# An 81-residue minibinder against Imm6

The target is Imm6, an immunity protein from *Streptomyces*.

Target sequence: MTREELTNLALSALGQGLADERQEAMGTLATLILRGRANAFGMLHAYALIATRSWVQRHGEADRDGLWVFGAVDEEGADVPIDAVEQHQIFAMRFTVACANDDDAMMAALFEVAAGHPDPFYFPQCAIAVYDLALESLRDVAPDAAP

Starting binder sequence: MLLDEDFTEEDRESILKAFKRAAKSKSGGFVFRLKGDGRRLMFRFIKVSADDDDLDDEERRLVESNKKSKEEVMEELERLR

The two are predicted to dock like this:
């Protein structure tokens, strides 16, 4: 699969999600992933880049030196241990943070663990979580989409 | 090494089945929730200084938590290999 074909399918799945066509989006994601591990990785990387760029745009920190990190807080602002969060959501945060830090080795390690996981549902859940994070980042920039 | 393996036919069948199952989910977006209690979380992506001297206590805890998180991933990878 060419890079252009991969990009077009990845954007199609986002367009389908924005139109609330989730079943179609999942079919498109499955098509990408089943083309092979290289295409699956490229898809996750593209979504992580979208989410990263959305956060940089909203927070205005595009050019500062430093390290991206993630954490979780409850509604009262208290720290929440990461192990209290769903594992596929933790994967999406880890993968996206690794992408934000240009940590190719960590992205590769995360992918290998998910793709080799003994639970056959874990890898698709992880892929869906990365996709959903990118999708949500795009919804957050819509000015008239009040809750 | 990551990208020099491809899915077996058995893997492909399992992946397809898992996506079909996931497509029946009513979740239409990323949901920040605690396991088992439904309360909302805020996931924060923040950029902290690379210089330890500039970090406050909360930032230091996040850096340490993220270091441990990376170690956990590498340990899991070793168990697969």
């Amino acid at each position: 699969m060419t890079r252009e074909e991969l990009t077009n399918l990845a954007l199609s799945a986002l367009g389908q999600g924005l139109a609330d066509e989730r079943q179609e989006a999942m079919g498109t994601l499955a098509t990408l992933i089943l083309r092979g591990r290289a295409n699956a990785f490229g898809m996750l990387h593209a979504y992580a880049l979208i989410a990263t760029r959305s956060w940089v745009q909203r927070h205005g920190e595009a050019d500062r030196d430093g390290l991206w990190v993630f954490g979780a807080v409850d509604e009262e602002g208290a720290d929440v241990p990461i192990d209290a969060v769903e594992q596929h959501q933790i994967f999406a945060m880890r993968f996206t943070v690794a992408c934000a830090n240009d940590d190719d080795a960590m992205m590769a390690a995360l992918f290998e663990v998910a793709a080799g996981h003994p639970d056959p549902f874990y890898f698709p859940q992880c892929a869906i979580a990365v996709y959903d994070l990118a999708l949500e980042s795009l919804r957050d920039v819509a000015p008239d989409a009040a809750p | 090494m990551l990208l020099d393996e491809d899915f077996t036919e058995e893997d492909r069948e399992s992946i397809l089945k898992a996506f079909k199952r996931a497509a029946k989910s009513k979740s239409g977006g990323f949901v920040f929730r605690l396991k088992g209690d439904g309360r909302r979380l805020m996931f924060r992506f923040i950029k902290v200084s690379a210089d330890d001297d500039d970090l406050d206590d909360e930032e230091r805890r996040l850096v340490e938590s993220n270091k441990k998180s990376k170690e956990e991933v590498m340990e899991e990878l070793e168990r697969l290999r």

The structures, and every change in binding described here, are what a computational model predicts; none of it was observed in an experiment.

## The Arg33 loop and the middle of helix 2

The starting design served as the first baseline. The first mutant carried R33L, in the loop between helix 1 and the binder's strand, where Arg33 only grazed the target's Gln89. Scored the R33L variant; predicted inconsequential, so the baseline stayed. Leu33 grazed Gln89 just as Arg33 had. Lys35 nearby lost its backbone hydrogen bond with target Ala84. The side chain probably sat too far out for its charge to matter much.

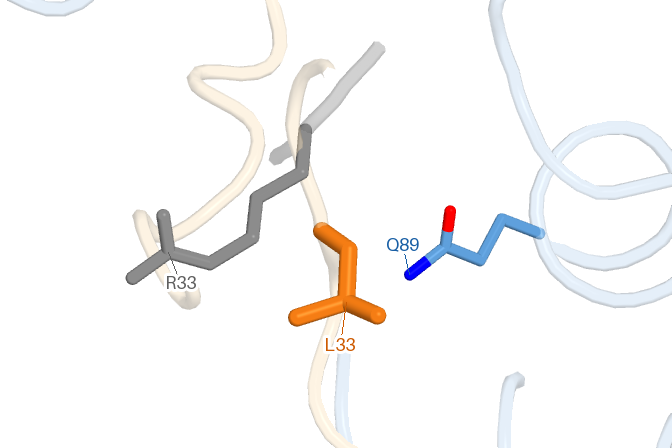
Close-up of R33L near target Gln89, with the old side chain in gray, the new one in orange and the target in blue. Throughout, dashed lines are the polar contacts of just the one model drawn; the text counts only contacts that most of the models share.

The next mutant was L62A. Leu62 lies on helix 2, where it packed against target Val69. Predicted binding after L62A was far worse than that of the baseline, which was kept. Ala62 still met Val69, but neighboring Asn66 lost its side-chain hydrogen bond to the backbone of target Phe70, and Val73 lost its contact with target Arg94. The likely reason is that alanine was too small to fill the space leucine had occupied against Val69.

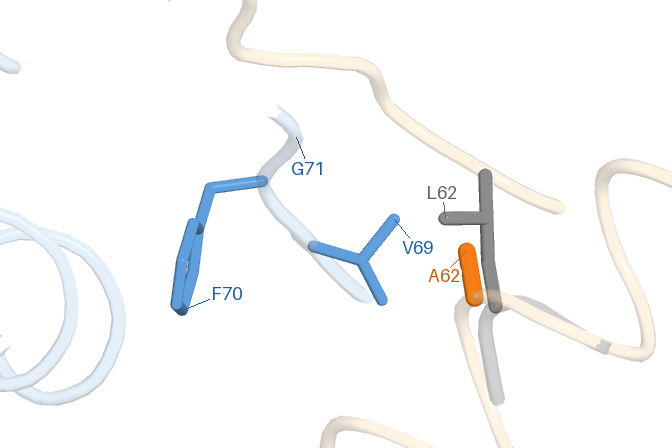
Close-up of L62A beside target Val69, Phe70 and Gly71.

## The far end of helix 2, with Leu16 on helix 1

The L16V/V63I/E76Y mutant combined three substitutions. On helix 1, Leu16 packed against target Leu34; on helix 2, Val63 brushed target Val69 and Glu76 lay against target Val113. Together, the substitutions were predicted to reduce affinity for the target, and the baseline stood. Val16 now only skimmed Leu34, while Ile63 and Tyr76 kept the contacts of the residues they replaced. The shorter side chain at 16 may have cost some hydrophobic packing, but the three effects could not be separated.

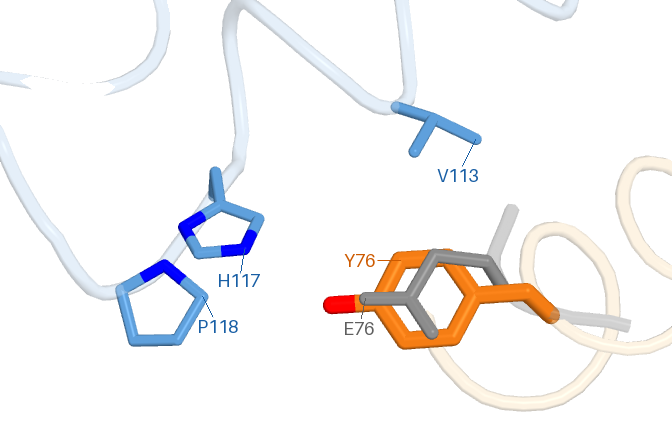
Close-up of E76Y, with target Val113, His117 and Pro118.

L77R was tried alone. Leu77, also on helix 2, packed against the target's Ala109, Glu112 and Val113. Scored the L77R variant; predicted inconsequential, and the baseline was unchanged. Arg77 kept Ala109 and Glu112 but gave up Val113. A positive charge beside the acidic Glu112 may have made up for the lost hydrophobic contact.

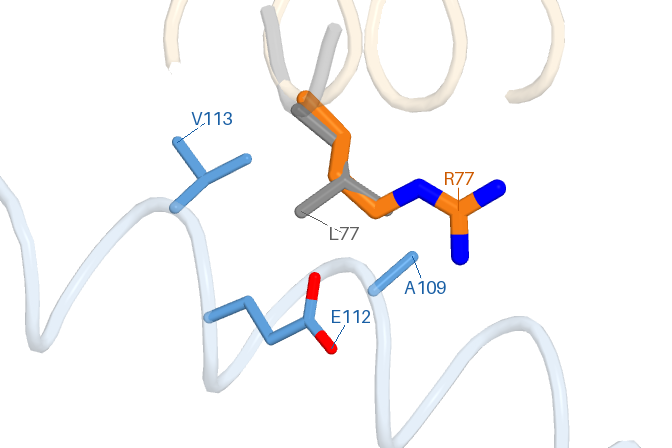
Close-up of L77R, with target Ala109, Glu112 and Val113.

## The helix 1 face and the aromatic loop

R12A/F19K/S49D changed two residues on helix 1 and one in a loop. Arg12 packed on target Leu34, and its side chain hydrogen-bonded to that residue's backbone. Phe19 sat among target Met26, Leu29, Ala30, Ile33 and Ile128, and Ser49 just touched target Gly66. Predicted binding of this mutant was far worse than that of the baseline, which was retained. The modelled binder shifted on the target. Ala12 had no lasting contact, and Lys19 formed a salt bridge with target Asp140 but also came near the like-charged Arg58. A charged lysine was probably a poor match for the oily surface Phe19 had covered, though the other two edits may have contributed.

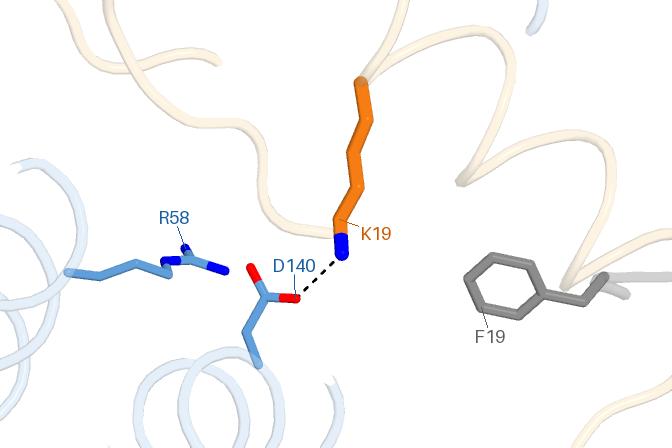
Close-up of F19K, with target Arg58 and Asp140 and the old binder laid onto the new pose.

F32A/E76H/L80D came next. Phe32, in the loop before the strand, packed against target Met93. On helix 2, Glu76 lay against target Val113, and Leu80 covered Val113 and Gly116. The combined substitutions were predicted to reduce affinity, leaving the baseline in place. Ala32 only grazed target Gln89, His76 still met Val113, and Asp80 had no steady contact. The salt bridge between binder Arg81 and target Glu112 also disappeared. Lost hydrophobic packing at 32 and 80 is a plausible cause, but the shares of the three edits are unknown.

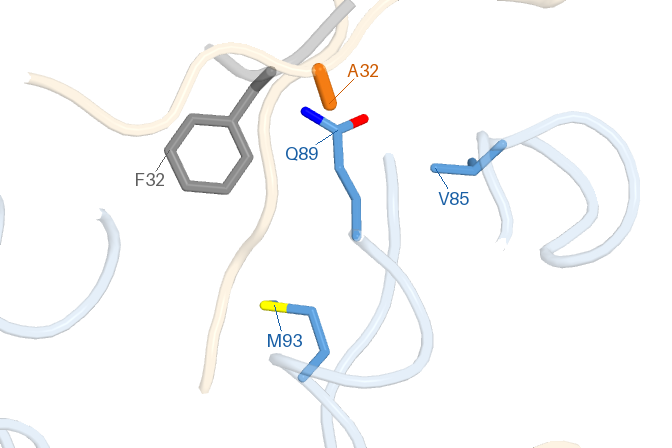
Close-up of F32A, with target Val85, Gln89 and Met93.

## The binder's strand and the helix 2 residues behind it

In G29L/I46Y/E76A, loop residue Gly29 had lightly touched target Arg22, Asp132, Glu136 and Arg139. Ile46, on the strand, paired backbone to backbone with target Val69 and packed on it, and Glu76 again lay against target Val113. Scored the G29L/I46Y/E76A variant; predicted strongly detrimental, so the baseline held. Leu29 settled against Arg139, Tyr46 kept both its backbone pairing and its packing, and Ala76 still reached Val113. These contacts do not explain so large a loss.

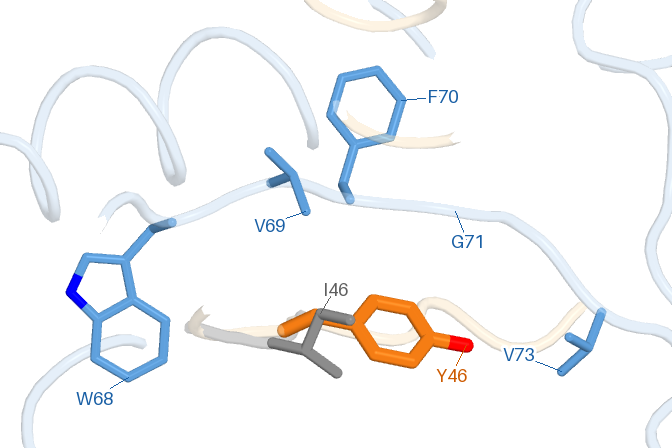
Close-up of I46Y, with target Trp68, Val69, Phe70, Gly71 and Val73.

V73A was a single substitution on helix 2, where Val73 packed against target Arg94, Met106, Ala109 and Leu110. Predicted binding after V73A was worse than that of the baseline, which was not replaced. Ala73 only skimmed Met106, Leu110 and Val113. The smaller side chain probably left this hydrophobic patch less well covered.

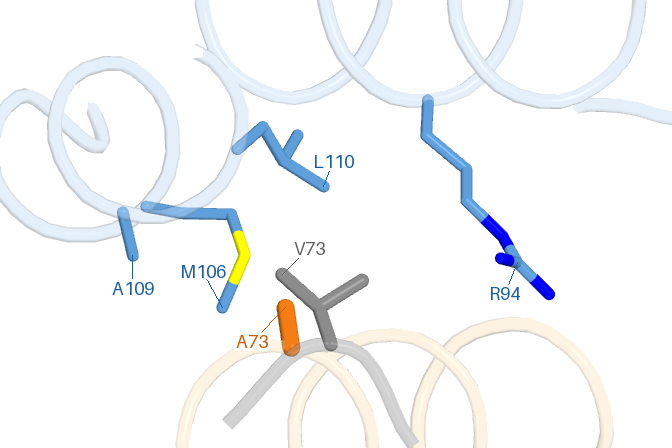
Close-up of V73A, with target Arg94, Met106, Ala109 and Leu110.

E5D/K47F/V48F joined a loop residue to two on the strand. Glu5 formed a salt bridge with target Arg37. Lys47 lay along target Glu61, Arg64, Gly66 and Trp68, with a side-chain hydrogen bond to the backbone of Arg64. Val48 paired with the backbone of target Leu67 and packed on Leu67 and Val69. The substitutions were predicted to reduce affinity sharply, and the baseline remained. Asp5 barely reached Arg37, and Phe47 lost the hydrogen bond while resting on Asp63, Gly66, Leu67 and Trp68. Phe48 kept its backbone pairing and its contact with Val69. Losing polar and charged partners at 5 and 47 may explain part of the drop, but no single edit can be blamed.

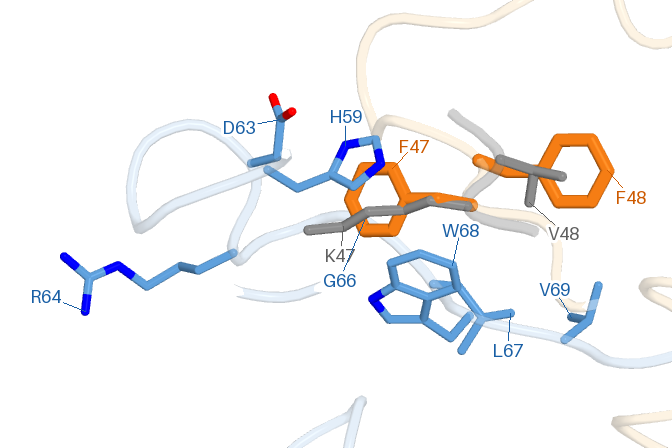
Close-up of K47F and V48F, with target His59, Asp63, Arg64, Gly66, Leu67, Trp68 and Val69.

In A22S/R44H/F45W, Ala22 on helix 1 had just touched target Ile128. Strand residue Arg44 paired with the backbone of target Gly71 and packed on Val73, while Phe45 was surrounded by target Trp55, Trp68, Phe70, Met93, Thr96 and Val97. Scored the A22S/R44H/F45W variant; predicted detrimental, with no change of baseline. Yet contacts grew: Ser22 hydrogen-bonded to target Arg22 through both backbone and side chain, His44 added Gly71 and Ala72 to its packing, and Trp45 added Ala51 and Thr52. The contacts therefore do not account for the result.

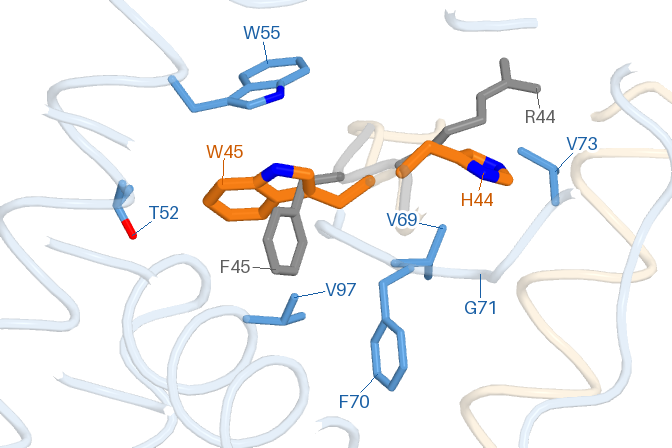
Close-up of F45W and R44H, with target Thr52, Trp55, Val69, Phe70, Gly71, Val73 and Val97.

F45Y tested the same strand position alone, starting from the same six target contacts around Phe45. Predicted binding after F45Y was on par with that of the baseline, which stayed. Tyr45 kept Trp55, Trp68 and Met93 but lost Phe70, Thr96 and Val97. Retaining an aromatic ring probably preserved most of what this site needed.

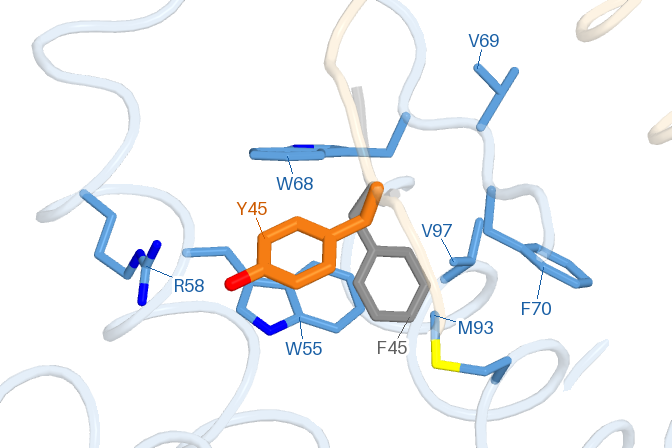
Close-up of F45Y, with target Trp55, Arg58, Trp68, Val69, Phe70, Met93 and Val97.

## The N-terminal loop, then residues 32, 42 and 69

F7W altered the loop ahead of helix 1, where Phe7 packed against target Ile33, Gly36, Arg37 and Phe123. The F7W substitution was predicted to enhance affinity for the target, and this mutant became the new baseline. Trp7 kept all four contacts, added Leu34 and Ala115, and made a side-chain hydrogen bond to the backbone of Ile33. Binder Asp6 also gained a side-chain hydrogen bond to the backbone of target Arg37. Tryptophan's larger ring, with its polar N–H group, probably suited this mixed surface better.

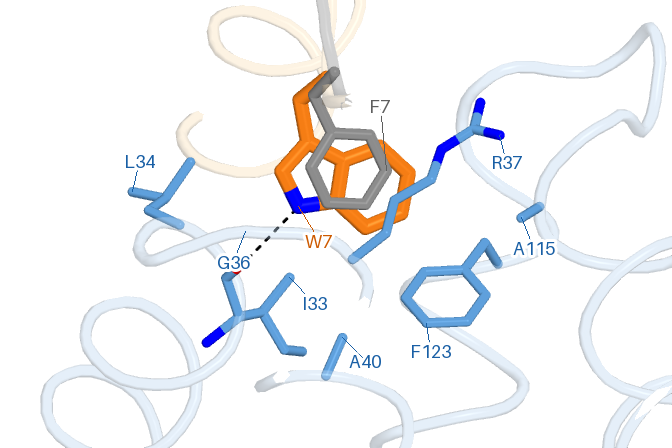
Close-up of F7W, with target Ile33, Leu34, Gly36, Arg37, Ala40, Ala115 and Phe123.

F32Y/M42K/S69G was built on the Trp7 design. Phe32 now packed on target Gln89, Met42 paired with the backbone of target Val73 at the start of the strand, and Ser69 on helix 2 hydrogen-bonded to target Arg94. Scored the F32Y/M42K/S69G variant; predicted beneficial, and it took over as the baseline. Tyr32 still lay on Gln89 and Lys42 kept its backbone pairing, while Gly69 only brushed Arg94. A salt bridge between binder Lys70 and target Asp103 was lost. The listed contacts do not show where the gain came from, or which edit supplied it.

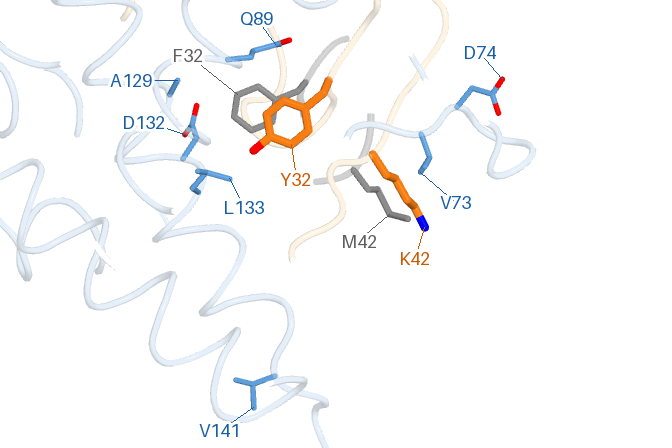
Close-up of M42K and F32Y, with target Val73, Asp74, Gln89, Ala129, Asp132, Leu133 and Val141.

## The loops at 30 and 50

F30T replaced a loop phenylalanine that packed on target Leu135, Glu136 and Arg139. Predicted binding after F30T was on par with that of the baseline, which was kept. Thr30 touched only Glu136. The ring's extra contacts probably contributed little at this site.

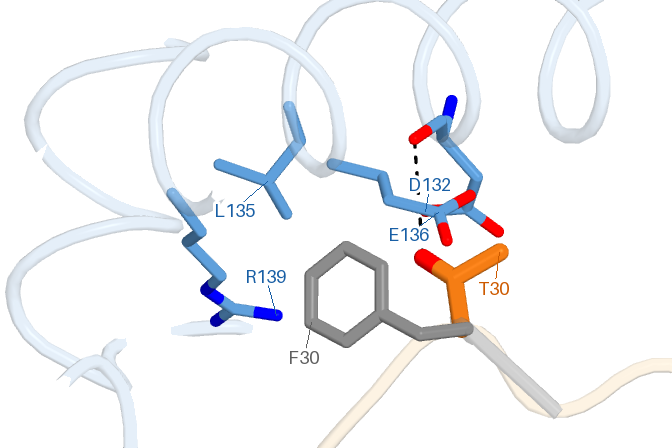
Close-up of F30T, with target Asp132, Leu135, Glu136 and Arg139.

A50G affected the loop after the strand, where Ala50 grazed target Asp65 and Gly66. The A50G substitution was predicted to be neutral with respect to affinity, and the baseline did not change. Gly50 still touched Gly66. Removing one methyl group from such a light contact would be expected to matter little.

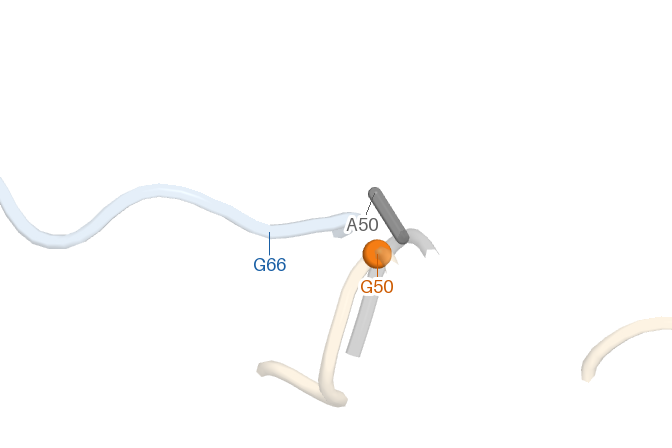
Close-up of A50G, with target Gly66.

## Helix 1 and the strand revisited

L3I/F19M/R44F spanned three regions. Leu3, near the N-terminus, had no steady target contact. Phe19 packed against target Met26, Leu29, Ala30, Ile33, Pro124 and Ile128, and Arg44 paired with the backbone of target Gly71 and packed on Val73. Scored the L3I/F19M/R44F variant; predicted inconsequential, and the baseline stood. Ile3 now met Ala38, Phe41 and Phe111, Met19 kept all but Ile33 and Pro124, and Phe44 added Trp55, Gly71 and Ala72. Elsewhere, Asp6 lost its hydrogen bond to the backbone of Arg37. Gains and losses may have offset one another.

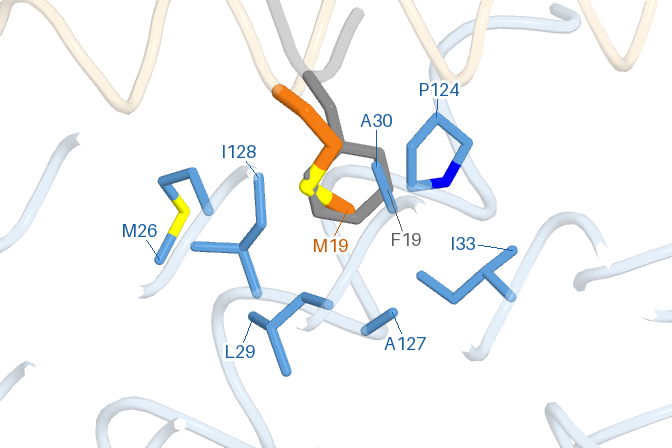
Close-up of F19M, with target Met26, Leu29, Ala30, Ile33, Pro124, Ala127 and Ile128.

W7F/R21F/K47W returned Trp7 to phenylalanine and changed two other sites. Trp7 held its six packing partners and its hydrogen bond to Ile33, Arg21 on helix 1 lay against target Phe121, and Lys47 packed on Gly66 and Trp68 while hydrogen-bonding to the backbone of Arg64. Predicted binding of this mutant was worse than that of the baseline, which was retained. Phe7 lost the hydrogen bond, Leu34 and Ala115; Phe21 stayed on Phe121; and Trp47 gained Ala62 and Leu67 but lost its hydrogen bond. The loss of polar contacts at 7 and 47 may have contributed, though the edits were not separated.

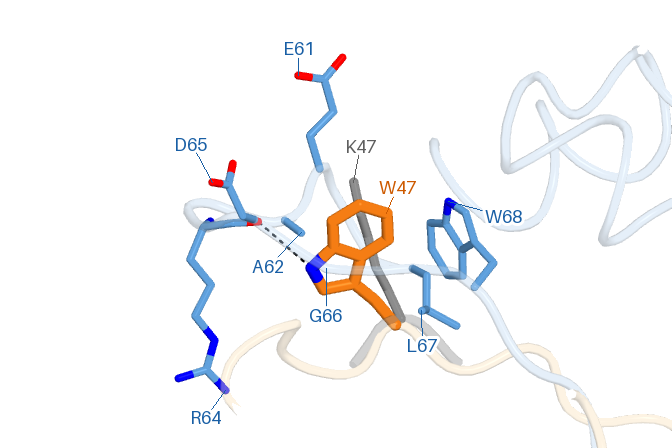
Close-up of K47W, with target Glu61, Ala62, Arg64, Asp65, Gly66, Leu67 and Trp68.

## The resulting design

The best design overall was the F32Y/M42K/S69G mutant built on F7W. It differed from the start at those four positions and was predicted to bind better than the starting design.

Final binder sequence: MLLDEDWTEEDRESILKAFKRAAKSKSGGFVYRLKGDGRRLKFRFIKVSADDDDLDDEERRLVESNKKGKEEVMEELERLR

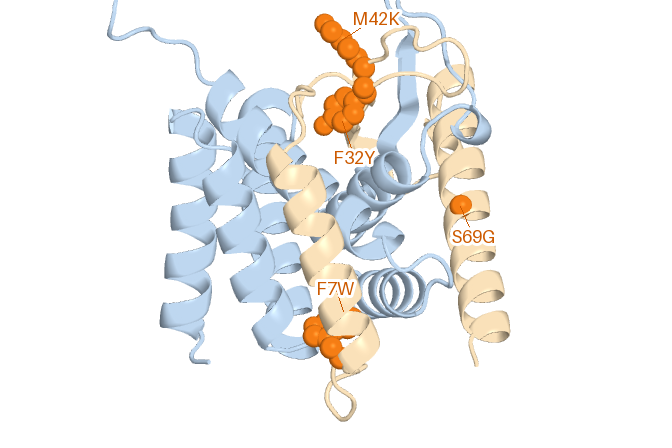
The whole final complex, with the target in pale blue, the binder in pale orange and the side chains that differ from the start as orange spheres.

## What Imm6 wants from a binder

The predictions favored a large aromatic at position 7, with tryptophan ahead of phenylalanine, against the target's Ile33, Leu34, Arg37 and Phe123. On helix 2, they favored leucine at 62 and valine at 73. Cutting either to alanine was costly on its own, most of all at 62.

Position 45 wanted an aromatic ring: phenylalanine and tyrosine scored alike, while tryptophan appeared only in a losing group. Position 19 seemed to want a hydrophobic side chain, since methionine sat in a neutral group and lysine in a badly losing one. Lysine at 47 looked worth keeping, because phenylalanine and tryptophan there both came in losing groups, as did all three replacements of Glu76. None of these grouped results proves the point for a single residue.

Tyrosine at 32, lysine at 42 and glycine at 69 were favored only as a set. Positions 30, 33, 50 and 77 tolerated the single changes tried, so they offer room to adjust other properties.

What to avoid, on these predictions, is trimming the hydrophobic side chains of helix 2 that face the target. More tentatively, avoid placing a charge where Phe19 sits or giving up the polar contacts of Glu5 and Lys47. Added contacts alone were a poor guide, as the A22S/R44H/F45W mutant showed.